Researcher: The target is an acyl-CoA thioester hydrolase from Sphingomonadales: MTLPDGFRFATELRVRFSEVDTQQVVFNPNYLIYADIALTEYLRAIGQPVTDPMSGDTANMYAVRSEVDFRASARFDDVLTLATRTERIGRSSFTVLIAMLRDAERIADVRMVYVNADPVARKGVPLPPRFVDQILAYETTPPERG

The starting minibinder is: HAKLVVTVEFLDDGQYKLTVEYTGDDDDDDKDKDKKTVTVIFDPPDLRSAFREAIQEVIKAMKKFN

Computed backbone of the complex, before any changes:
């Protein structure tokens, strides 16, 4: 299988009954769950496995914006390829782009903006340099900076 | 095609403001659901929980759109 241009990483999942409506089509917000699964596996691949959610470089990173563009409907028992890359790296934030495919068909695109934050002050803090370095070392299409 | 935008905003009192915006497909024969917006205030126990609770609030909001 060929990934879309600019993507190095992908993972797969199969659509289950709990994710579909009575017409056996995925209920639209569940694509955000798929995006979270894709991010978790992507982080593992770049060297940031989430084995202890209370510690590590990503412990205080959370999504502040999610955009889902729905291009087609996924159905029960479909296998989706979740191609994932970092599109942009800012000071305290980064943007992940997830292209979701069934075979060659583009089902949805998800953009997630994550912020590294101080959990007490609830303010953005700089991304850990190690985390940024791991993204840059992994991606073959360089993320935008700024 | 249709689009869903979810934003989470930190409030000064420690709560979170979730805004869910759904825009239907213009070429779809969907009659009454071109654009819908719901705002929810919630207070998750920690930052990591905020995303998972936001997804549940999005699910609730999307069910109300129909």
């Amino acid at each position: 299988m060929t990934l879309p241009d600019g993507f190095r990483f992908a993972t797969e999942l199969r659509v289950r009954f709990s994710e579909v409506d009575t017409q056996q089509v995925v209920f639209n917000p569940n694509y955000l769950i798929y995006a979270d699964i894709a991010l978790t596996e992507y982080l593992r691949a770049i060297g940031q496995p989430v084995t202890d959610p209370m510690s590590g470089d990503t412990a205080n990173m959370y999504a502040v914006r999610s955009e889902v563009d729905f291009r087609a409907s996924a159905r029960f028992d479909d296998v989706l390829t979740l191609a994932t890359r970092t599109e942009r790296i800012g000071r305290s934030s980064f943007t992940v782009l997830i292209a979701m495919l069934r075979d060659a068909e583009r089902i949805a695109d998800v953009r997630m903006v994550y912020v590294n934050a101080d959990p007490v002050a609830r303010k953005g803090v700089p991304l850990p340099p190690r985390f940024v370095d791991q993204i840059l070392a992994y991606e073959t299409t360089p993320p935008e900076r700024g | 095609h249709a689009k869903l935008v979810v934003t989470v905003e930190f409030l000064d009192d420690g709560q979170y403001k979730l805004t869910v915006e759904y825009t239907g497909d213009d070429d779809d024969d969907d009659k009454d659901k071109d654009k819908k917006t719901v705002t929810v205030i919630f207070d998750p126990p920690d930052l990591r929980s905020a995303f998972r609770e936001a997804i549940q609030e999005v699910i609730k909001a999307m069910k109300k759109f129909n």

What does the site look like?

Modeller: The binder's first strand pairs with the target strand from V64 to F70. Its helix lies against target F27, P29, L32, I33 and Y62, and its first hairpin reaches target R122. All structures and binding effects here are computed, with none tested by experiment. Mutations are always in the binder, and the template is the best design so far.

Researcher: Take H1G, T7D, F10A and I59F. H1 touches target D69 and F70, T7 target R65, F10 target Y62 and R122, and I59 target F27 and P29. Is predicted binding increased, decreased or unchanged?

Modeller: Essentially unchanged, so the template stays. D7 forms a salt bridge with target R65 and F59 adds target N28, while G1 and A10 lose most contact. Gains and losses may cancel.

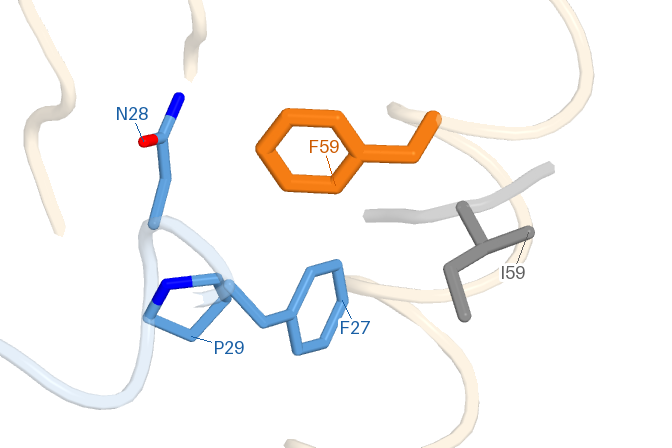
I59F near target F27, N28 and P29, with the old side chain gray (overlaid on the new pose), the new one orange and target residues blue. The close-ups each come from a single predicted structure, whose polar contacts are dashed; the description keeps to bonds found in a majority of the models.

Researcher: L47 rests on target Y62, and I55 on target L32 and I33. What is the expected outcome of L47V with I55L?

Modeller: Probably improved binding, and this becomes the template. V47 keeps target Y62 and adds P119, L55 keeps its partners, and binder R48 reaches target M54. The reshaped hydrophobic side chains may seat the helix better, though neither is tested alone.

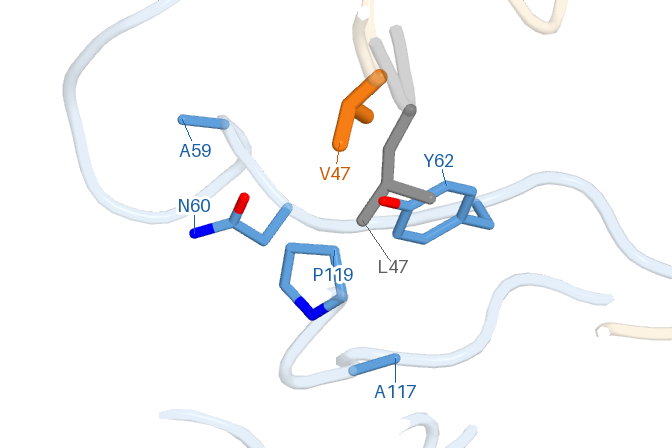
L47V beside target N60, Y62 and P119.

Researcher: Consider T7D, P45L and I59R. T7 touches target R65, I59 target P29, and P45 nothing consistently. Is this candidate predicted to bind worse?

Modeller: No, it is about equivalent and is not kept. D7 pairs with target R65, and R59 adds target F27 and a hydrogen bond to N30. Binder Y16 and R48 lose contacts, perhaps offsetting that.

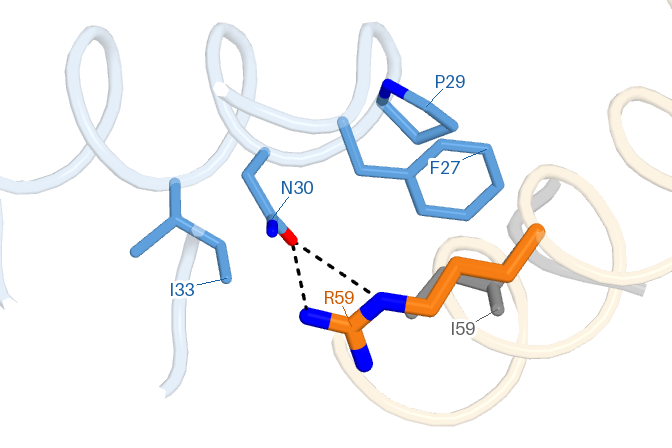
I59R among target F27, P29, N30 and I33.

Researcher: How does K3E, L4M, V6I and M62F stack up against the template? K3 salt-bridges target E67, L4 and V6 pair with target V68 and S66, and M62 covers target F27 and P29.

Modeller: Far behind in the prediction. M4 and I6 add target L32 and F62 adds target N28, but the salt bridge disappears. Placing E3 near acidic target E67 and D69 plausibly costs more than the packing gains.

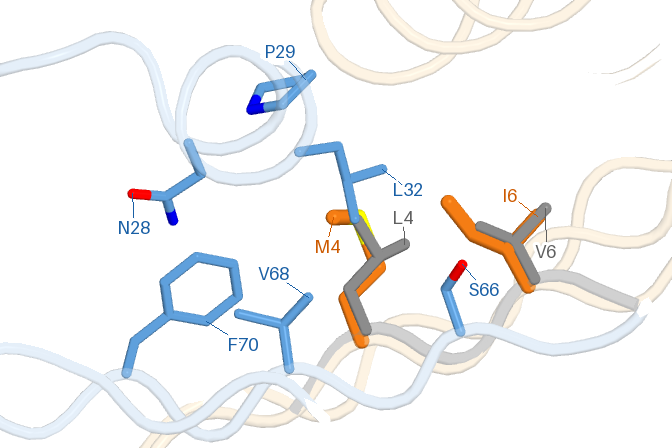
L4M and V6I near target L32, S66, V68 and F70.

Researcher: Neither V20 nor P45 has a lasting target contact. Is V20I with P45L a predicted improvement?

Modeller: No, a step backward. Neither new residue engages the target, while binder Y16 loses target Y62. Any effect is presumably indirect.

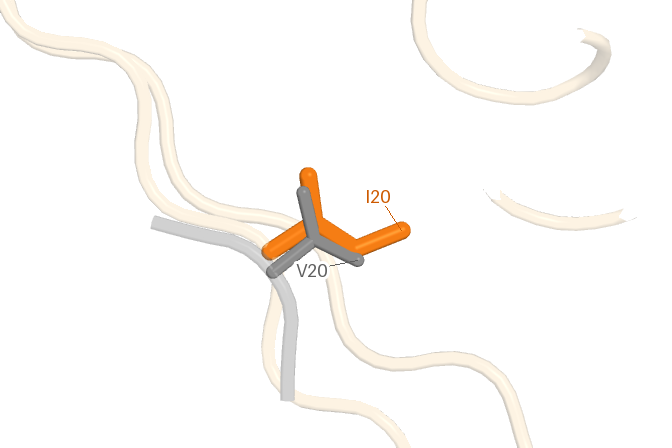
V20I, with no target residue close enough to draw.

Researcher: Classify the predicted effect of T7D, G24A and I59R. T7 meets target R65, I59 meets target P29, and G24 is off the interface.

Modeller: About unchanged, so the template stays. R59 again hydrogen-bonds to target N30, D7 only grazes target R65, and A24 stays clear. That hydrogen bond appears insufficient here.

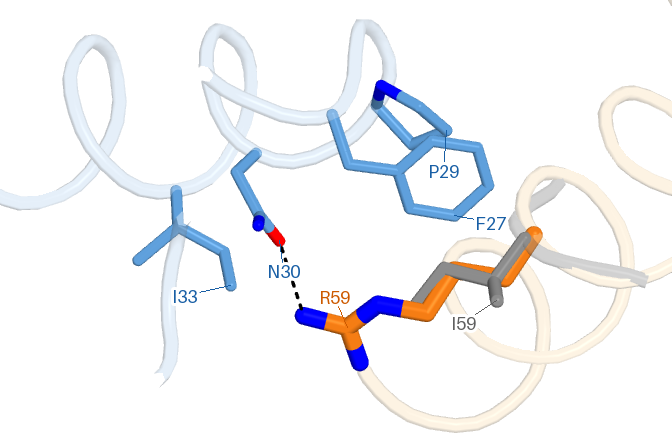
I59R beside target F27, P29 and N30.

Researcher: What outcome is expected from K3N, G14H and D46E? K3 pairs with target E67, G14 brushes target R122, and D46 touches target M54.

Modeller: Probably much diminished binding. N3 hydrogen-bonds to target E67 and D69 but carries no charge, H14 adds little, and E46 leaves target M54. Neutral hydrogen bonds may be a poor substitute for lysine here.

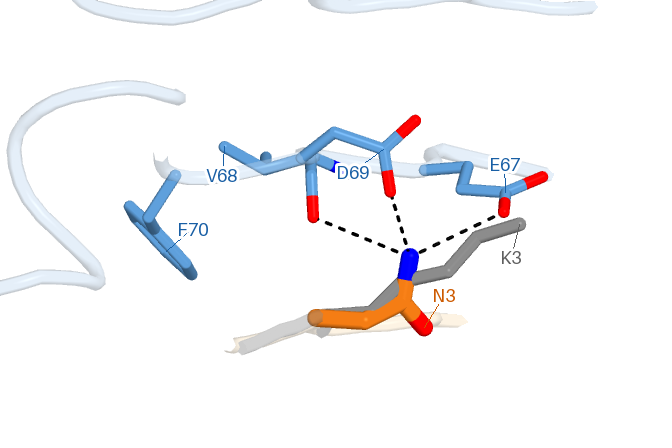
K3N beside target E67, V68 and D69.

Researcher: Is H1G, K3R, D12G and V47P modelled to bind worse? H1 touches target R71, K3 target E67, V47 target Y62 and P119, and D12 nothing steadily.

Modeller: Yes, it is worse. R3 bridges to target E67 and D69 but approaches the positive target R65, while G1 and P47 retain little contact. Repulsion or lost packing could be responsible.

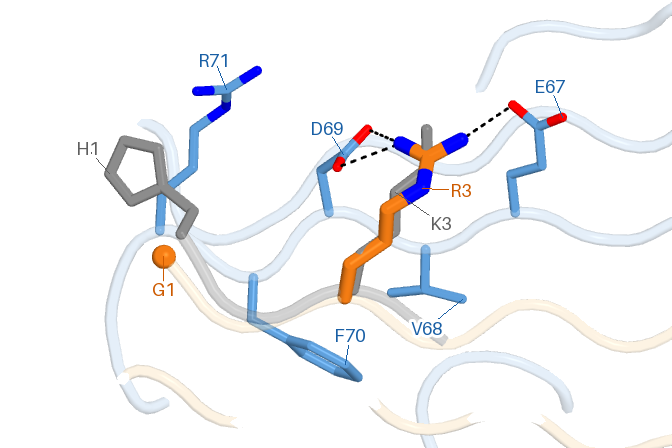
K3R and H1G along target E67 to R71.

Researcher: How does V8I, K17E and P45L compare? V8's backbone pairs with target V64, and the others have no stable target partner.

Modeller: Predicted to fall behind. I8 keeps the pairing, and E17 and L45 stay unengaged. Binder Y16 loses target Y62, but the contacts give no clear cause.

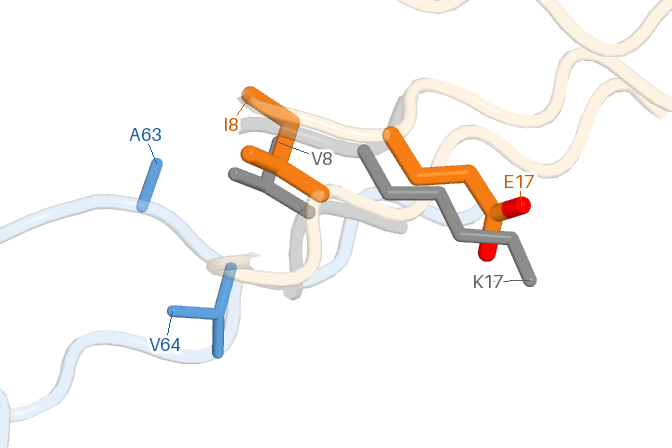
V8I and K17E, with target A63 and V64.

Researcher: T7 lies on target R65, Y16 on target Y62, and V58 on target P29. Is T7E, Y16A and V58A a predicted improvement?

Modeller: No, a large step backward. E7 gains a salt bridge to target R65, but both alanines largely lose their partners. Removing that bulk probably weakens the packing, perhaps within the binder too.

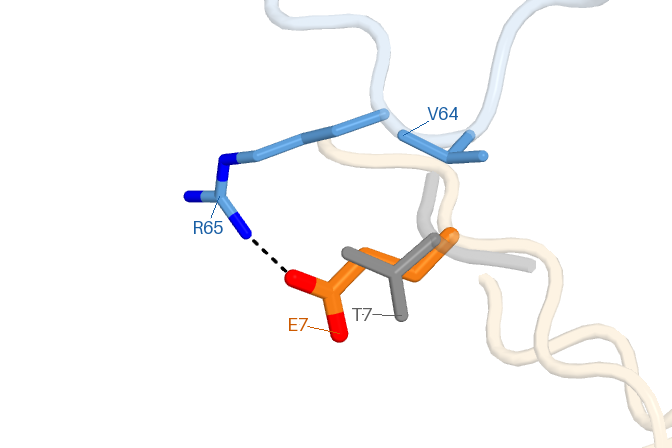
T7E beside target V64 and R65.

Researcher: Classify V8I, F10A, I59R and N66Q. V8 pairs with target V64, F10 covers target Y62, A117 and R122, I59 touches target P29, and N66 is free.

Modeller: Predicted binding is increased, and all four enter the template. I8 keeps its pairing, A10 sheds most contact, R59 engages target F27, P29 and N30, and Q66 grazes target F27. Binder F51 regains target A63 and M112. The first three appear in earlier candidates without a gain, so the combination may matter.

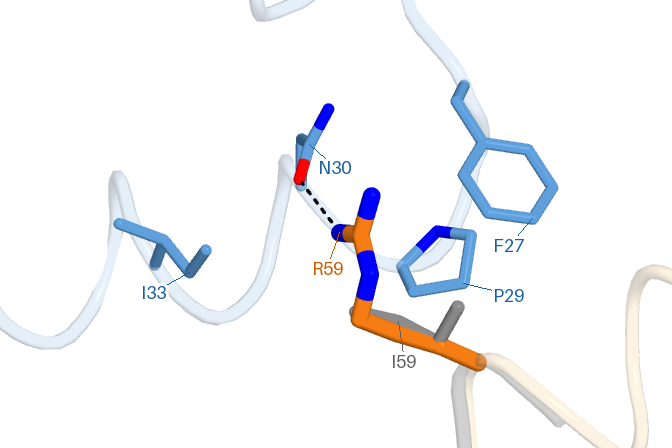
I59R against target F27, P29, N30 and I33.

Researcher: What is expected of G14H, R48F and R59K? G14's backbone hydrogen-bonds to target R122, R48 touches target M54 and A59, and R59 hydrogen-bonds to target N30.

Modeller: Probably diminished binding. Both those hydrogen bonds go and F48 disengages, although K59 still covers target F27 and P29. Arginine's reach and its branched hydrogen-bonding tip may suit both helix positions better.

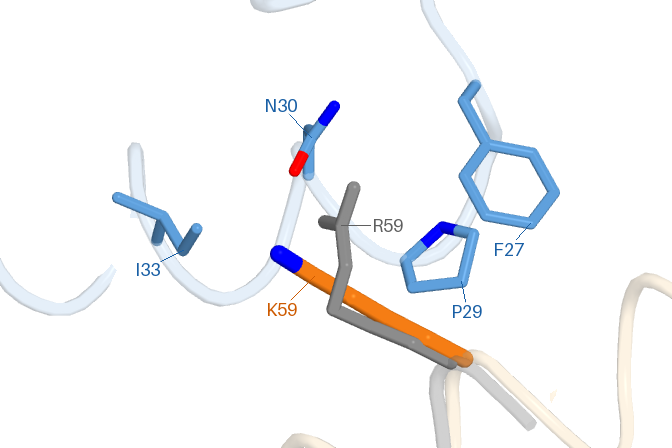
R59K near target F27, P29 and N30.

Researcher: K3 meets target E67 and D69, V6 pairs with target S66, and V47 nestles among target N60, Y62, A117, P119 and R122. Is K3A, V6P and V47R predicted to be worse?

Modeller: Yes, far worse, and its placement is too uncertain to read contacts from. Proline lacks the backbone NH used in strand pairing, alanine removes a charge, and arginine may crowd the pocket. Any could contribute.

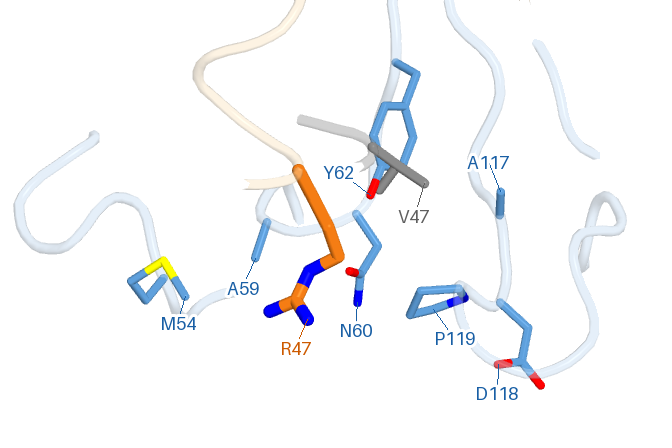
V47R near target N60, Y62 and P119.

Researcher: How does V5L with R48H stack up? V5 touches target E67, and R48 target M54 and A59.

Modeller: Behind the template, as modelled. L5 shifts to target R65 and H48 to target Y62. Histidine may be too short to hold the loop carrying target M54.

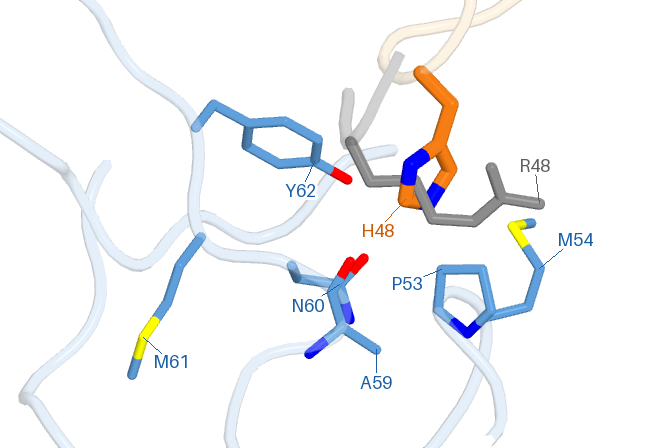
R48H near target M54, A59 and Y62.

Researcher: V6 pairs with target S66, and F51 sits against target L32, A63 and M112. Is V6L with F51E a predicted improvement?

Modeller: No, a setback. L6 preserves the pairing. E51 hydrogen-bonds to target Y114, but gives up the hydrophobic contacts and approaches acidic target D36, which is probably unfavorable.

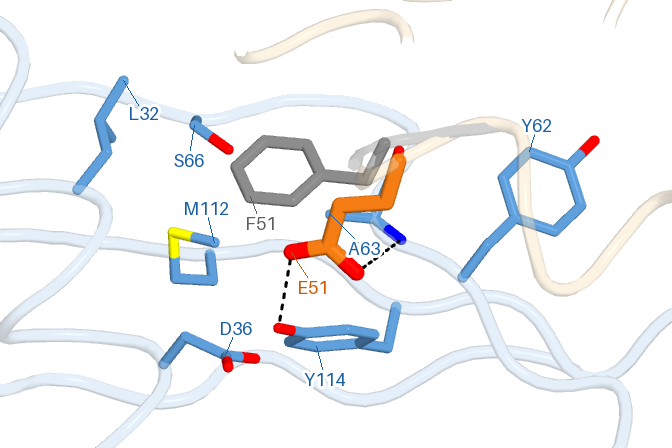
F51E among target L32, D36, A63, M112 and Y114.

Researcher: Classify A10V with P45I. A10 grazes target Y62 and R122, and P45 grazes target R122.

Modeller: Predicted binding is about unchanged, and the template stays. The contacts remain just as faint, suggesting that this added bulk finds little to grip.

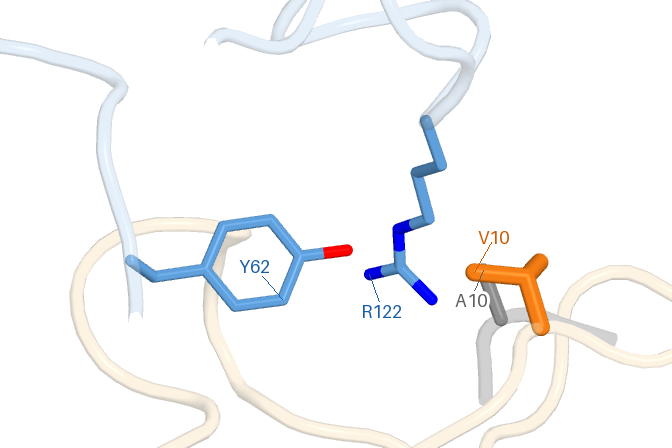
A10V near target Y62 and R122.

Researcher: What is expected from T7D, P44A and F65W? T7 skims target V64 and R65, P44's backbone hydrogen-bonds to target R122, and F65 has no regular target partner.

Modeller: Probably improved binding, so it becomes the template. D7 salt-bridges target R65. A44 releases target R122, which gains hydrogen bonds to the backbones of binder L11 and Q15, and W65 stays off the target. Earlier candidates with T7D are only level, so it cannot take sole credit.

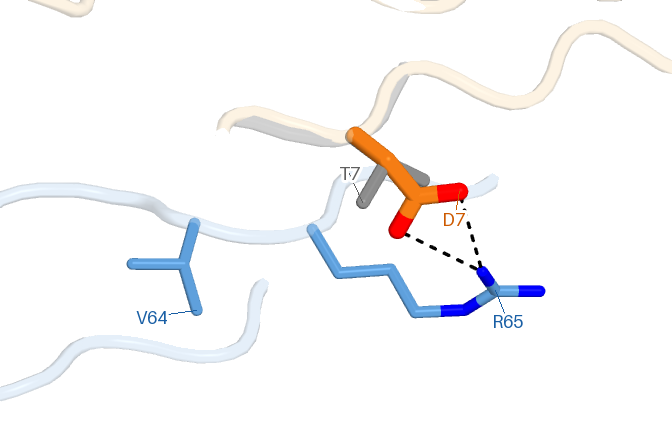
T7D beside target V64 and R65.

Researcher: Which design is best overall?

Modeller: That one, which is predicted to bind far better than the start and has a confidently modelled interface: HAKLVVDIEALDDGQYKLTVEYTGDDDDDDKDKDKKTVTVIFDAPDVRSAFREALQEVRKAMKKWQ

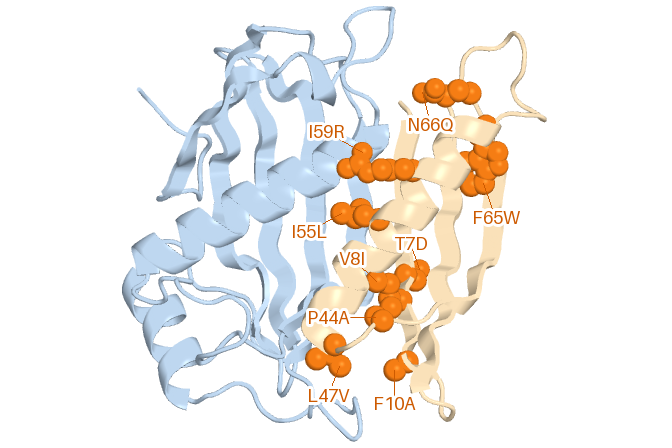
The final complex, with the target pale blue, the binder pale orange and side chains changed from the start as orange spheres.

Researcher: What does this target want from a binder?

Modeller: The predictions favor an unbroken edge strand, with binder positions 2, 4, 6 and 8 pairing with target F70, V68, S66 and V64. They favor lysine at 3, near target E67 and D69, and accommodate aspartate at 7, opposite target R65. Binder G14 and nearby backbone groups hold target R122, supported by Y16.

On the helix, they favor a compact V47 by target Y62, aromatic F51 against target A63 and M112, and hydrophobic L55, V58 and M62 over target L32, P29 and F27. Arginines at 48 and 59 reach the target's M54 loop and N30.

They argue against replacing K3 or R48, proline in the pairing strand, charge at 47 or 51, and trimming Y16 and V58. Because every candidate combines mutations, each single-position preference remains an inference.